# A nanobody against an Attini SAP domain-containing protein

The target was a SAP domain-containing protein from Attini, possibly a single domain of it.

Target sequence: METLGQIGPVADKIRTSSRPAVYALYRLIFEKEGDRTSRRQLRGFRGFDFNDASDEYGGKLEYAAVFSIGDLTSMCNILGLDYTGSKEELRQRIIRALMNIGT

Starting nanobody, numbered sequentially like the target: QVQLQESGGGLVQPGGSLRLSCAASGFPISTLFLRWYRQAPGEEREFVAFIDGDEGTTNYADSVKGRFTISRDNGKNTLYLQMNSLKPEDTAVYFCVASRPPYPRSWGQGTQVTVSS

Folding the sequences together gives this model.
Amino acid sequence: METLGQIGPVADKIRTSSRPAVYALYRLIFEKEGDRTSRRQLRGFRGFDFNDASDEYGGKLEYAAVFSIGDLTSMCNILGLDYTGSKEELRQRIIRALMNIGT
Amino acid sequence: QVQLQESGGGLVQPGGSLRLSCAASGFPISTLFLRWYRQAPGEEREFVAFIDGDEGTTNYADSVKGRFTISRDNGKNTLYLQMNSLKPEDTAVYFCVASRPPYPRSWGQGTQVTVSS
Repeated sequence: METLGQIGPVADKIRTSSRPAVYALYRLIFEKEGDRTSRRQLRGFRGFDFNDASDEYGGKLEYAAVFSIGDLTSMCNILGLDYTGSKEELRQRIIRALMNIGT
Repeated sequence: QVQLQESGGGLVQPGGSLRLSCAASGFPISTLFLRWYRQAPGEEREFVAFIDGDEGTTNYADSVKGRFTISRDNGKNTLYLQMNSLKPEDTAVYFCVASRPPYPRSWGQGTQVTVSS
């Protein structure tokens, strides 16, 4: 499976994006506060190991509801995703992309 | 603090249909994340369905996908589970579950569904 760091444009955004943007994505993925290792851990992320038929998918959608639309937009920018739509659409788009890295 | 009360369980033949209701009080369900879980005798509780309280995003366990539909009526503050094409494997106590981050999940008491000829 690919990691985020193996996708050139994503790796570039992880390197160059602001600390708040990187830490927002880090919190979504790992559900803990960012630190100086966050960019490295993001580059190594191989995707969520759950599918859209699981409670874990709904749980991640729920966790993502605590983020502002600005944070969700920042995550989309790092991941190279479309940032238009409602918060709900952004949350689904981000989580599905993170389930299907390099697919 | 949200309170949840399930109803609508019962005995039904294979291939039949049943609709479960979950009346919520204490919070508008539009502000909650809502689920159905089920537990067969001797088994762990199993995820059935999820609905986001705001815009209605849903997901379903593979075992029920296409047969069950989670829905809500914000005006009645009630969550539903429409169960079609019921199988003996669906026999379980069904639980309504609500959450509001960062608070833990609240569970109803459950309603028995029995699918048997």

All structures and effects on binding were computed, not measured.

## The CDR loops at the target's helices

The first round put methionine in place of the binder's Arg105, a CDR3 residue that formed a salt bridge with target Asp55. Predicted affinity was far lower, and no reliable pose emerged. Methionine is long but uncharged, so the loss of charge pairing probably mattered.

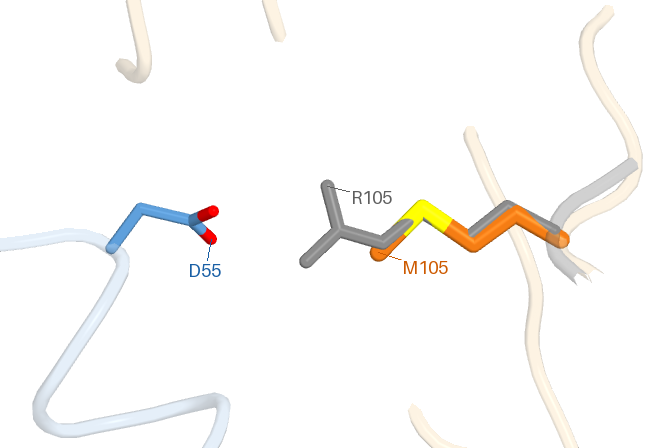
Methionine in place of Arg105, overlaid on the earlier pose near target Asp55, with the old side chain gray, the new one orange and target residues blue. Here and below, any dashes link polar atoms that lie close in one sampled model; only those that persist from model to model count as bonds in the text.

Round 2 placed histidine at the binder's Thr57, in CDR2, which had hydrogen-bonded to and rested against target Glu88 and Gln92. The calculation favored this change, and it became the running best. His57 kept a backbone hydrogen bond to Glu88 and lay against Gln92, while binder Pro101 gained contact with target Val66 and binder Asp62 left target Ala53. The ring may have seated the nanobody better along the helices.

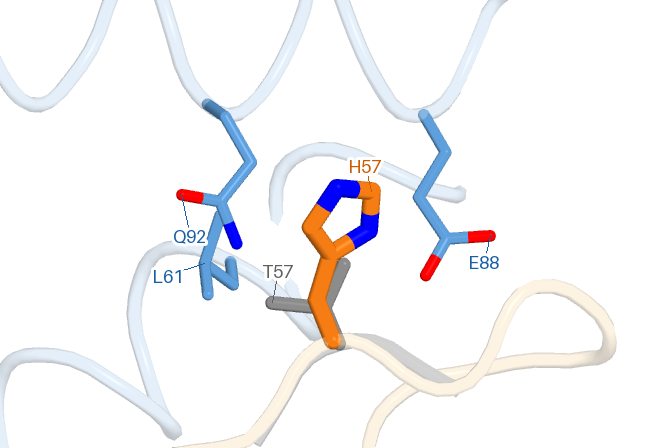
Histidine in place of Thr57, with target Leu61, Glu88 and Gln92.

In round 3, histidine stood in place of the binder's Phe50, a CDR2 residue lying against target Gly58. This variant was expected to be a much weaker binder and could not be placed with confidence. Glycine leaves a flat patch on a helix, which a smaller, polar ring may cover poorly.

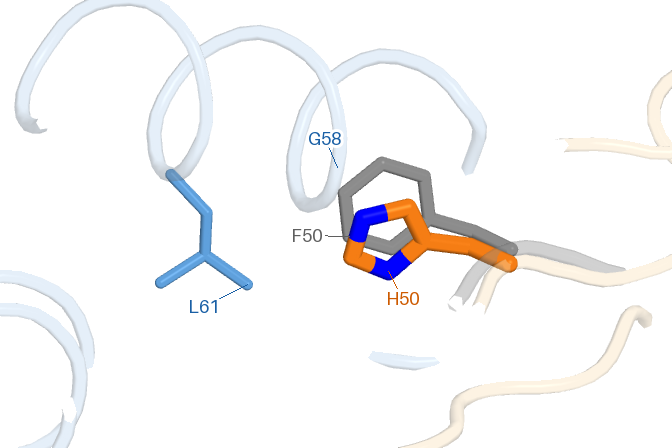
Histidine in place of Phe50, with target Gly58 and Leu61.

Round 4 introduced glycine in place of the binder's Ser99, whose CDR3 position allowed a hydrogen bond to target Glu62. The change was strongly disfavored by the calculation. Gly99 only grazed Glu62, binder Arg105 switched its salt bridge from target Asp55 to Glu62, and binder Phe47 lost contact with target Ala53. The hydroxyl seemed to help organize this charged region.

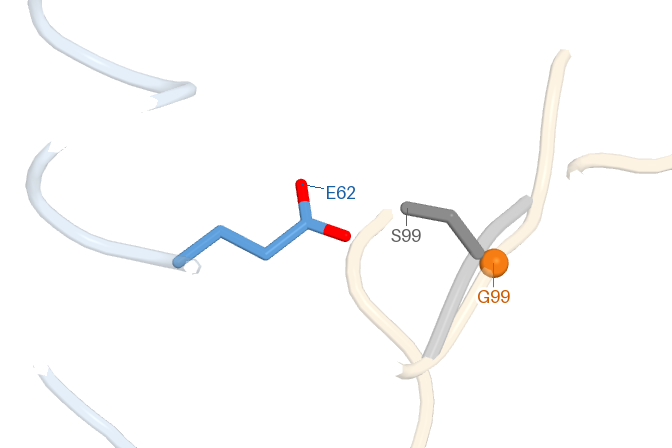
Glycine in place of Ser99, with target Glu62.

## CDR1 and the acidic patch

Round 5 combined threonine in place of the binder's Phe33 with leucine in place of Arg35. In CDR1, Phe33 had rested on target Glu62 and Ala65, and Arg35 had formed salt bridges with target Asp55 and Glu62. Predicted affinity fell sharply, leaving no dependable pose. Lost aromatic surface, lost charge or both could have been responsible.

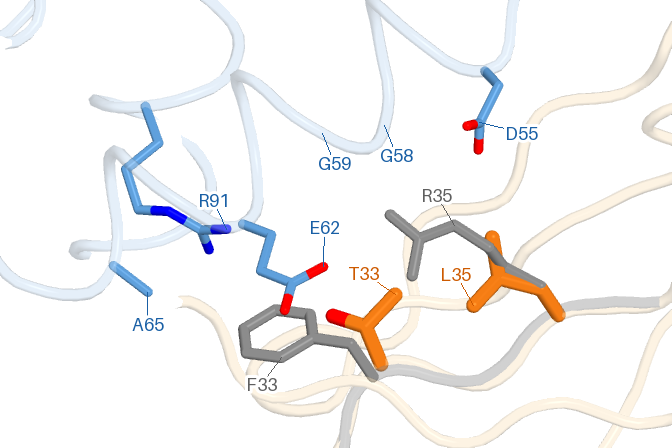
Threonine in place of Phe33 and leucine in place of Arg35, overlaid on the earlier pose near target Asp55, Glu62 and Ala65.

Glutamate took the place of the binder's Phe33 in round 6, and phenylalanine that of Asn59. This CDR2 asparagine had hydrogen-bonded to the backbone of the target loop at Asp52 and Ser54 and touched target Tyr57. The pair was heavily disfavored, and its placement was uncertain. Glutamate may have repelled target Glu62, and a phenyl ring cannot make the amide's hydrogen bonds, but neither effect was isolated.

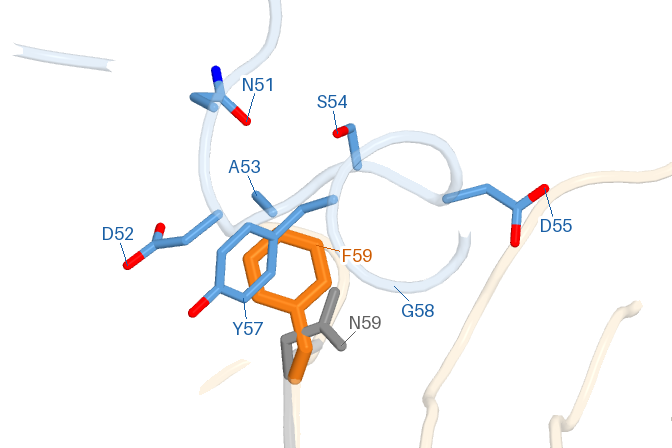
Phenylalanine in place of Asn59, overlaid on the earlier pose near target Asp52, Ser54 and Tyr57.

Round 7 tested glutamate alone in place of the binder's Arg35, the partner of target Asp55 and Glu62. A far weaker binder was expected, and no convincing complex formed. Reversing the charge presumably turned attraction into repulsion.

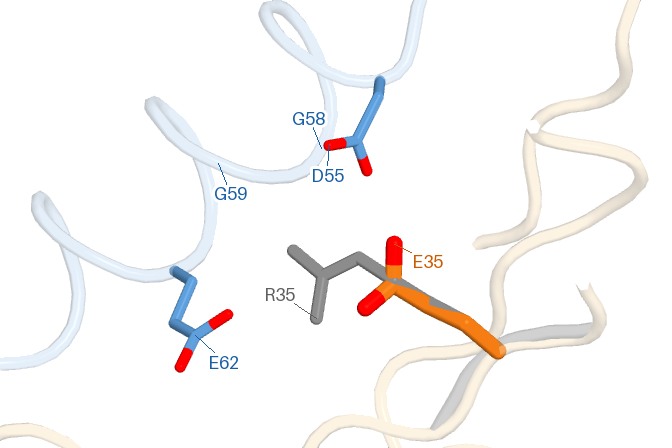
Glutamate in place of Arg35, overlaid on the earlier pose near target Asp55 and Glu62.

## Around target Glu62, Glu88 and Gly58

Round 8 put threonine in place of the binder's Ser99, the hydrogen-bond partner of target Glu62. Predicted affinity was lower. Thr99 kept the bond and pressed against Glu62, but binder Pro101 lost target Val66, and binder Asp54 came near the like-charged target Glu88. The extra methyl group may have nudged the nanobody out of position.

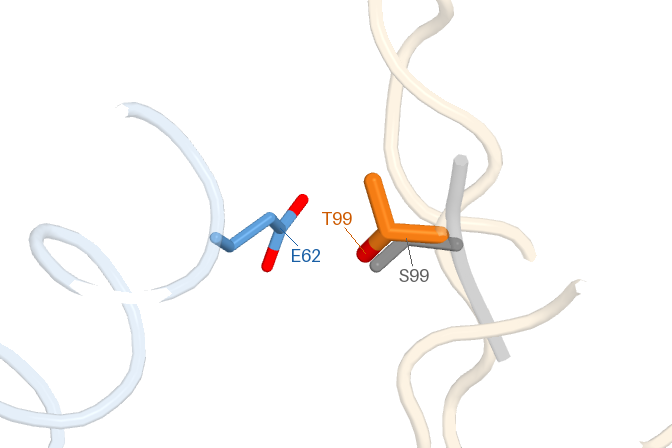
Threonine in place of Ser99, with target Glu62.

In round 9, glycine stood in place of the binder's Asp54, a CDR2 residue that only brushed target Glu88. The calculation disfavored it. Gly54 made no consistent contact, binder His57 gained target Leu61, and binder Pro101 again lost target Val66. With so little direct contact at stake, added loop flexibility was a possible cause.

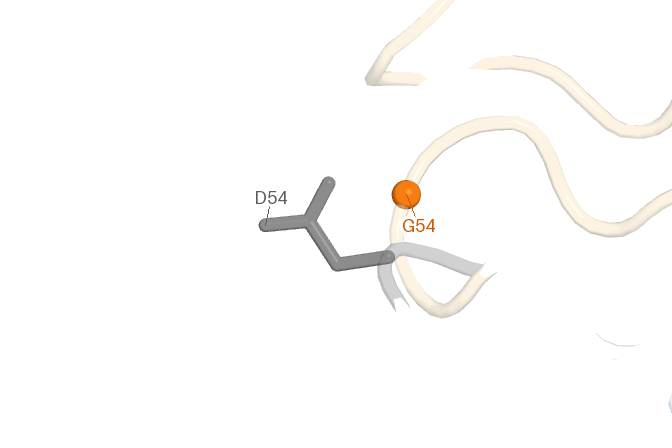
Glycine in place of Asp54, with no target residue close enough to be drawn.

Round 10 paired lysine in place of the binder's Glu55 with histidine in place of Pro101. Glu55, in CDR2, had hydrogen-bonded to target Ser86 and, through a backbone contact, to the like-charged Glu88; Pro101, in CDR3, had lain against target Glu62 and Val66. Predicted affinity was much lower, with no trustworthy pose. Lysine should suit an acidic neighbor, but any benefit may have been outweighed by losing the Ser86 bond or the proline's rigidity.

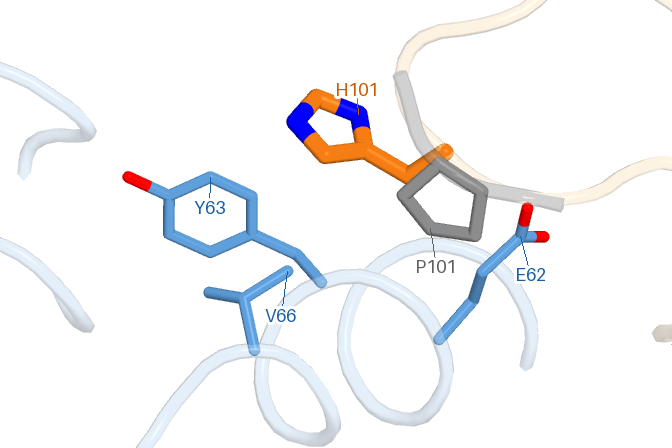
Histidine in place of Pro101, overlaid on the earlier pose near target Glu62, Tyr63 and Val66.

Round 11 brought leucine in place of the binder's Phe50, over target Gly58. The variant was expected to bind far more weakly and had no reliable placement. Together with the histidine result, this suggested that the patch needed a broad, flat, nonpolar ring, since neither hydrophobicity nor aromaticity alone sufficed.

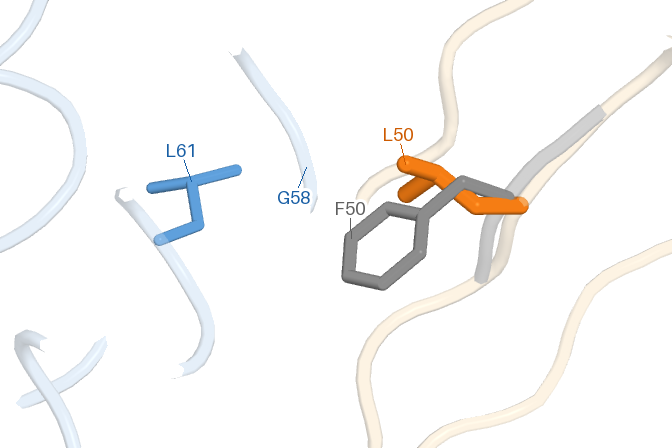
Leucine in place of Phe50, overlaid on the earlier pose near target Gly58 and Leu61.

In round 12 the binder carried tyrosine in place of Phe33, which touched target Glu62 and Ala65, and alanine in place of Ser99, which hydrogen-bonded to Glu62. The calculation strongly disfavored the combination and gave no assured pose. Losing the serine hydroxyl was a plausible cause, as with glycine, though the tyrosine might also have crowded the helix.

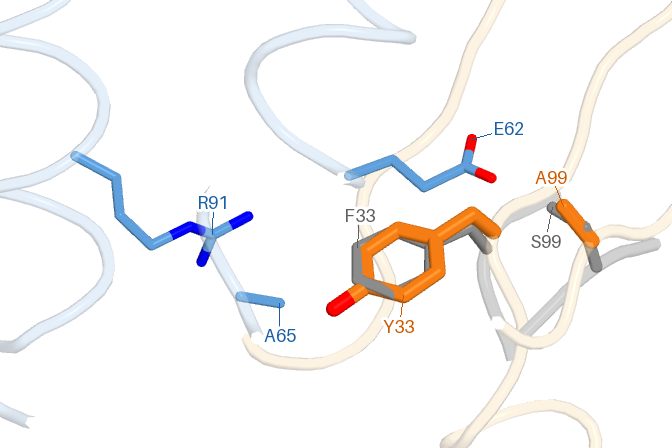
Tyrosine in place of Phe33 and alanine in place of Ser99, with target Glu62, Ala65 and Arg91.

## CDR2 near target Arg91 and Gln92

Round 13 put tyrosine in place of the binder's Asp52 and asparagine in place of Gly53. Asp52 had formed a salt bridge with target Arg91 despite lying near target Glu88, whereas Gly53 had no regular partner. Predicted affinity dropped steeply, and the pose was unresolved. Trading the salt bridge for a bulky neutral ring was a likely cost, although the asparagine may have contributed.

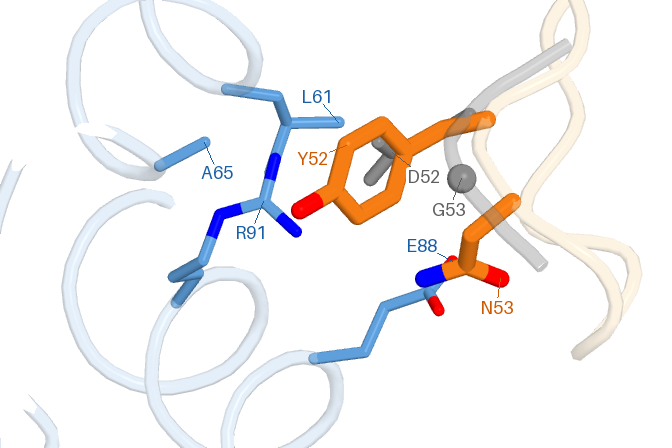
Tyrosine in place of Asp52 and asparagine in place of Gly53, overlaid on the earlier pose near target Glu88 and Arg91.

Round 14 combined glutamate in place of the binder's Gly53, which lacked a steady contact, with phenylalanine in place of Asp54, which skimmed target Glu88. This design was expected to be a stronger binder and became the running best. Glu53 only lightly touched target Ala65 and Arg91, and Phe54 only grazed Glu88, so the contacts did not explain the gain. Moving negative charge from near Glu88 toward Arg91 may have helped, but neither change was tested alone.

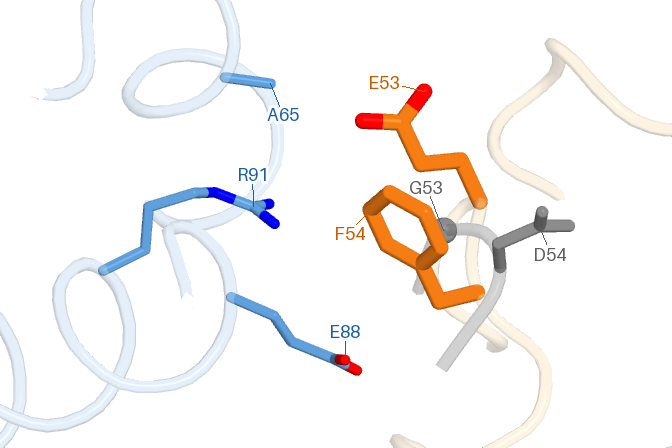
Glutamate in place of Gly53 and phenylalanine in place of Asp54, with target Ala65, Glu88 and Arg91.

On this background, round 15 put glycine in place of the binder's Ser99, still hydrogen-bonded to target Glu62. Predicted affinity was again far lower. Gly99 scarcely reached Glu62, and binder Pro101 lost target Val66. New salt bridges, from binder Glu53 to target Arg91 and binder Arg105 to Glu62, apparently could not compensate for the missing hydroxyl.

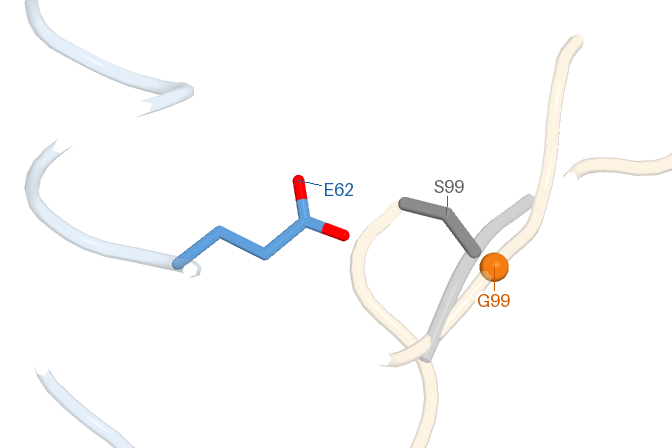
Glycine in place of Ser99, with target Glu62.

Round 16 introduced phenylalanine in place of the binder's His57, which in the running best rested on target Gln92 and hydrogen-bonded to it. The change was disfavored by the calculation. Phe57 lay against target Glu88, Glu89 and Gln92 without that bond. This polar surface seemed to prefer a ring that could also hydrogen-bond.

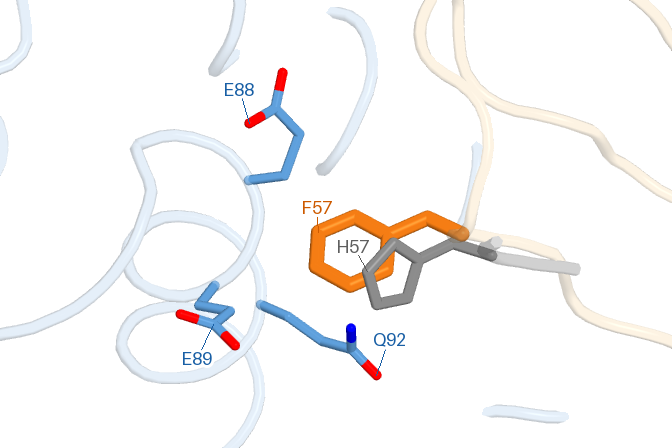
Phenylalanine in place of His57, with target Glu88, Glu89 and Gln92.

Round 17 put tyrosine in place of the binder's Asp52, the partner of target Arg91, and threonine in place of His57, the partner of target Gln92. A much weaker binder was predicted, without a credible pose. Threonine had been compatible with a pose in the starting design, so suspicion fell mainly on the tyrosine, although it was never tried alone.

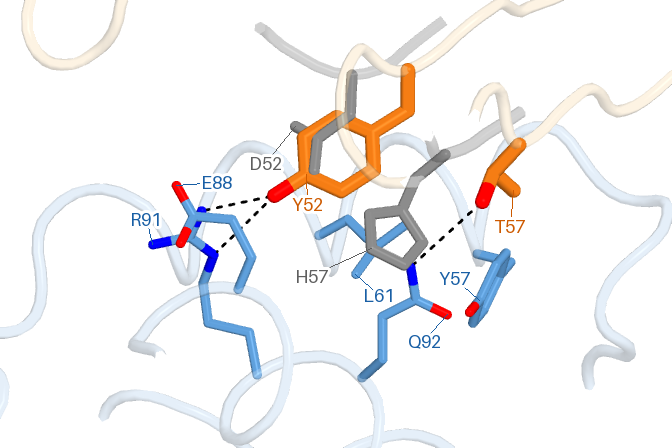
Tyrosine in place of Asp52 and threonine in place of His57, overlaid on the earlier pose near target Glu88, Arg91 and Gln92.

## The interface as a whole

The best design came from round 14 and carried Glu53, Phe54 and His57, all in the binder's CDR2. Its predicted affinity was higher than that of the starting nanobody, and its interface was modelled with moderate confidence.

Its sequence was: QVQLQESGGGLVQPGGSLRLSCAASGFPISTLFLRWYRQAPGEEREFVAFIDEFEGHTNYADSVKGRFTISRDNGKNTLYLQMNSLKPEDTAVYFCVASRPPYPRSWGQGTQVTVSS

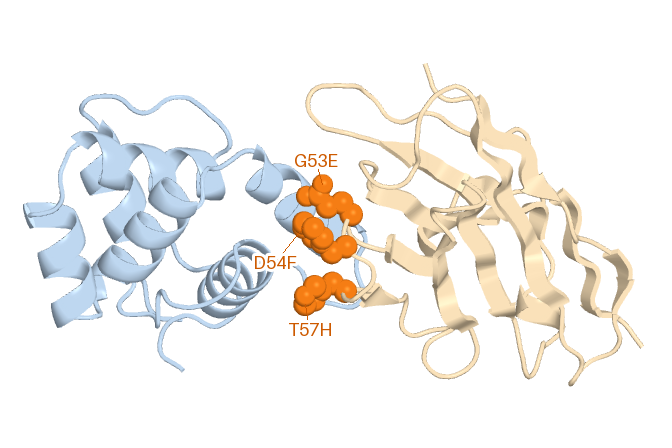
The final complex, with the target pale blue, the binder pale orange and the side chains that differ from the start as orange spheres.

The predictions favored a binder that met the target's acidic Asp55 and Glu62 with positive charge at Arg35 and Arg105 and a small hydroxyl at Ser99. They also favored the binder's flat, nonpolar Phe50 over target Gly58 and its polar His57 ring at target Gln92, with Glu53 and Phe54 supported only as a pair.

Evidence was less direct for keeping the binder's Asp52 opposite target Arg91, Asn59 at the target loop, Glu55 in CDR2, and Phe33 and Pro101 against the helix bearing target Glu62, since these were only changed in combination. Framework Tyr37 and Phe47 also touched target Asp55 but were never varied. The calculation disfavored removing or reversing the binder's positive charges at the acidic patch, shrinking or enlarging Ser99, putting histidine or leucine at its position 50, and placing glycine at its position 54 or phenylalanine at 57.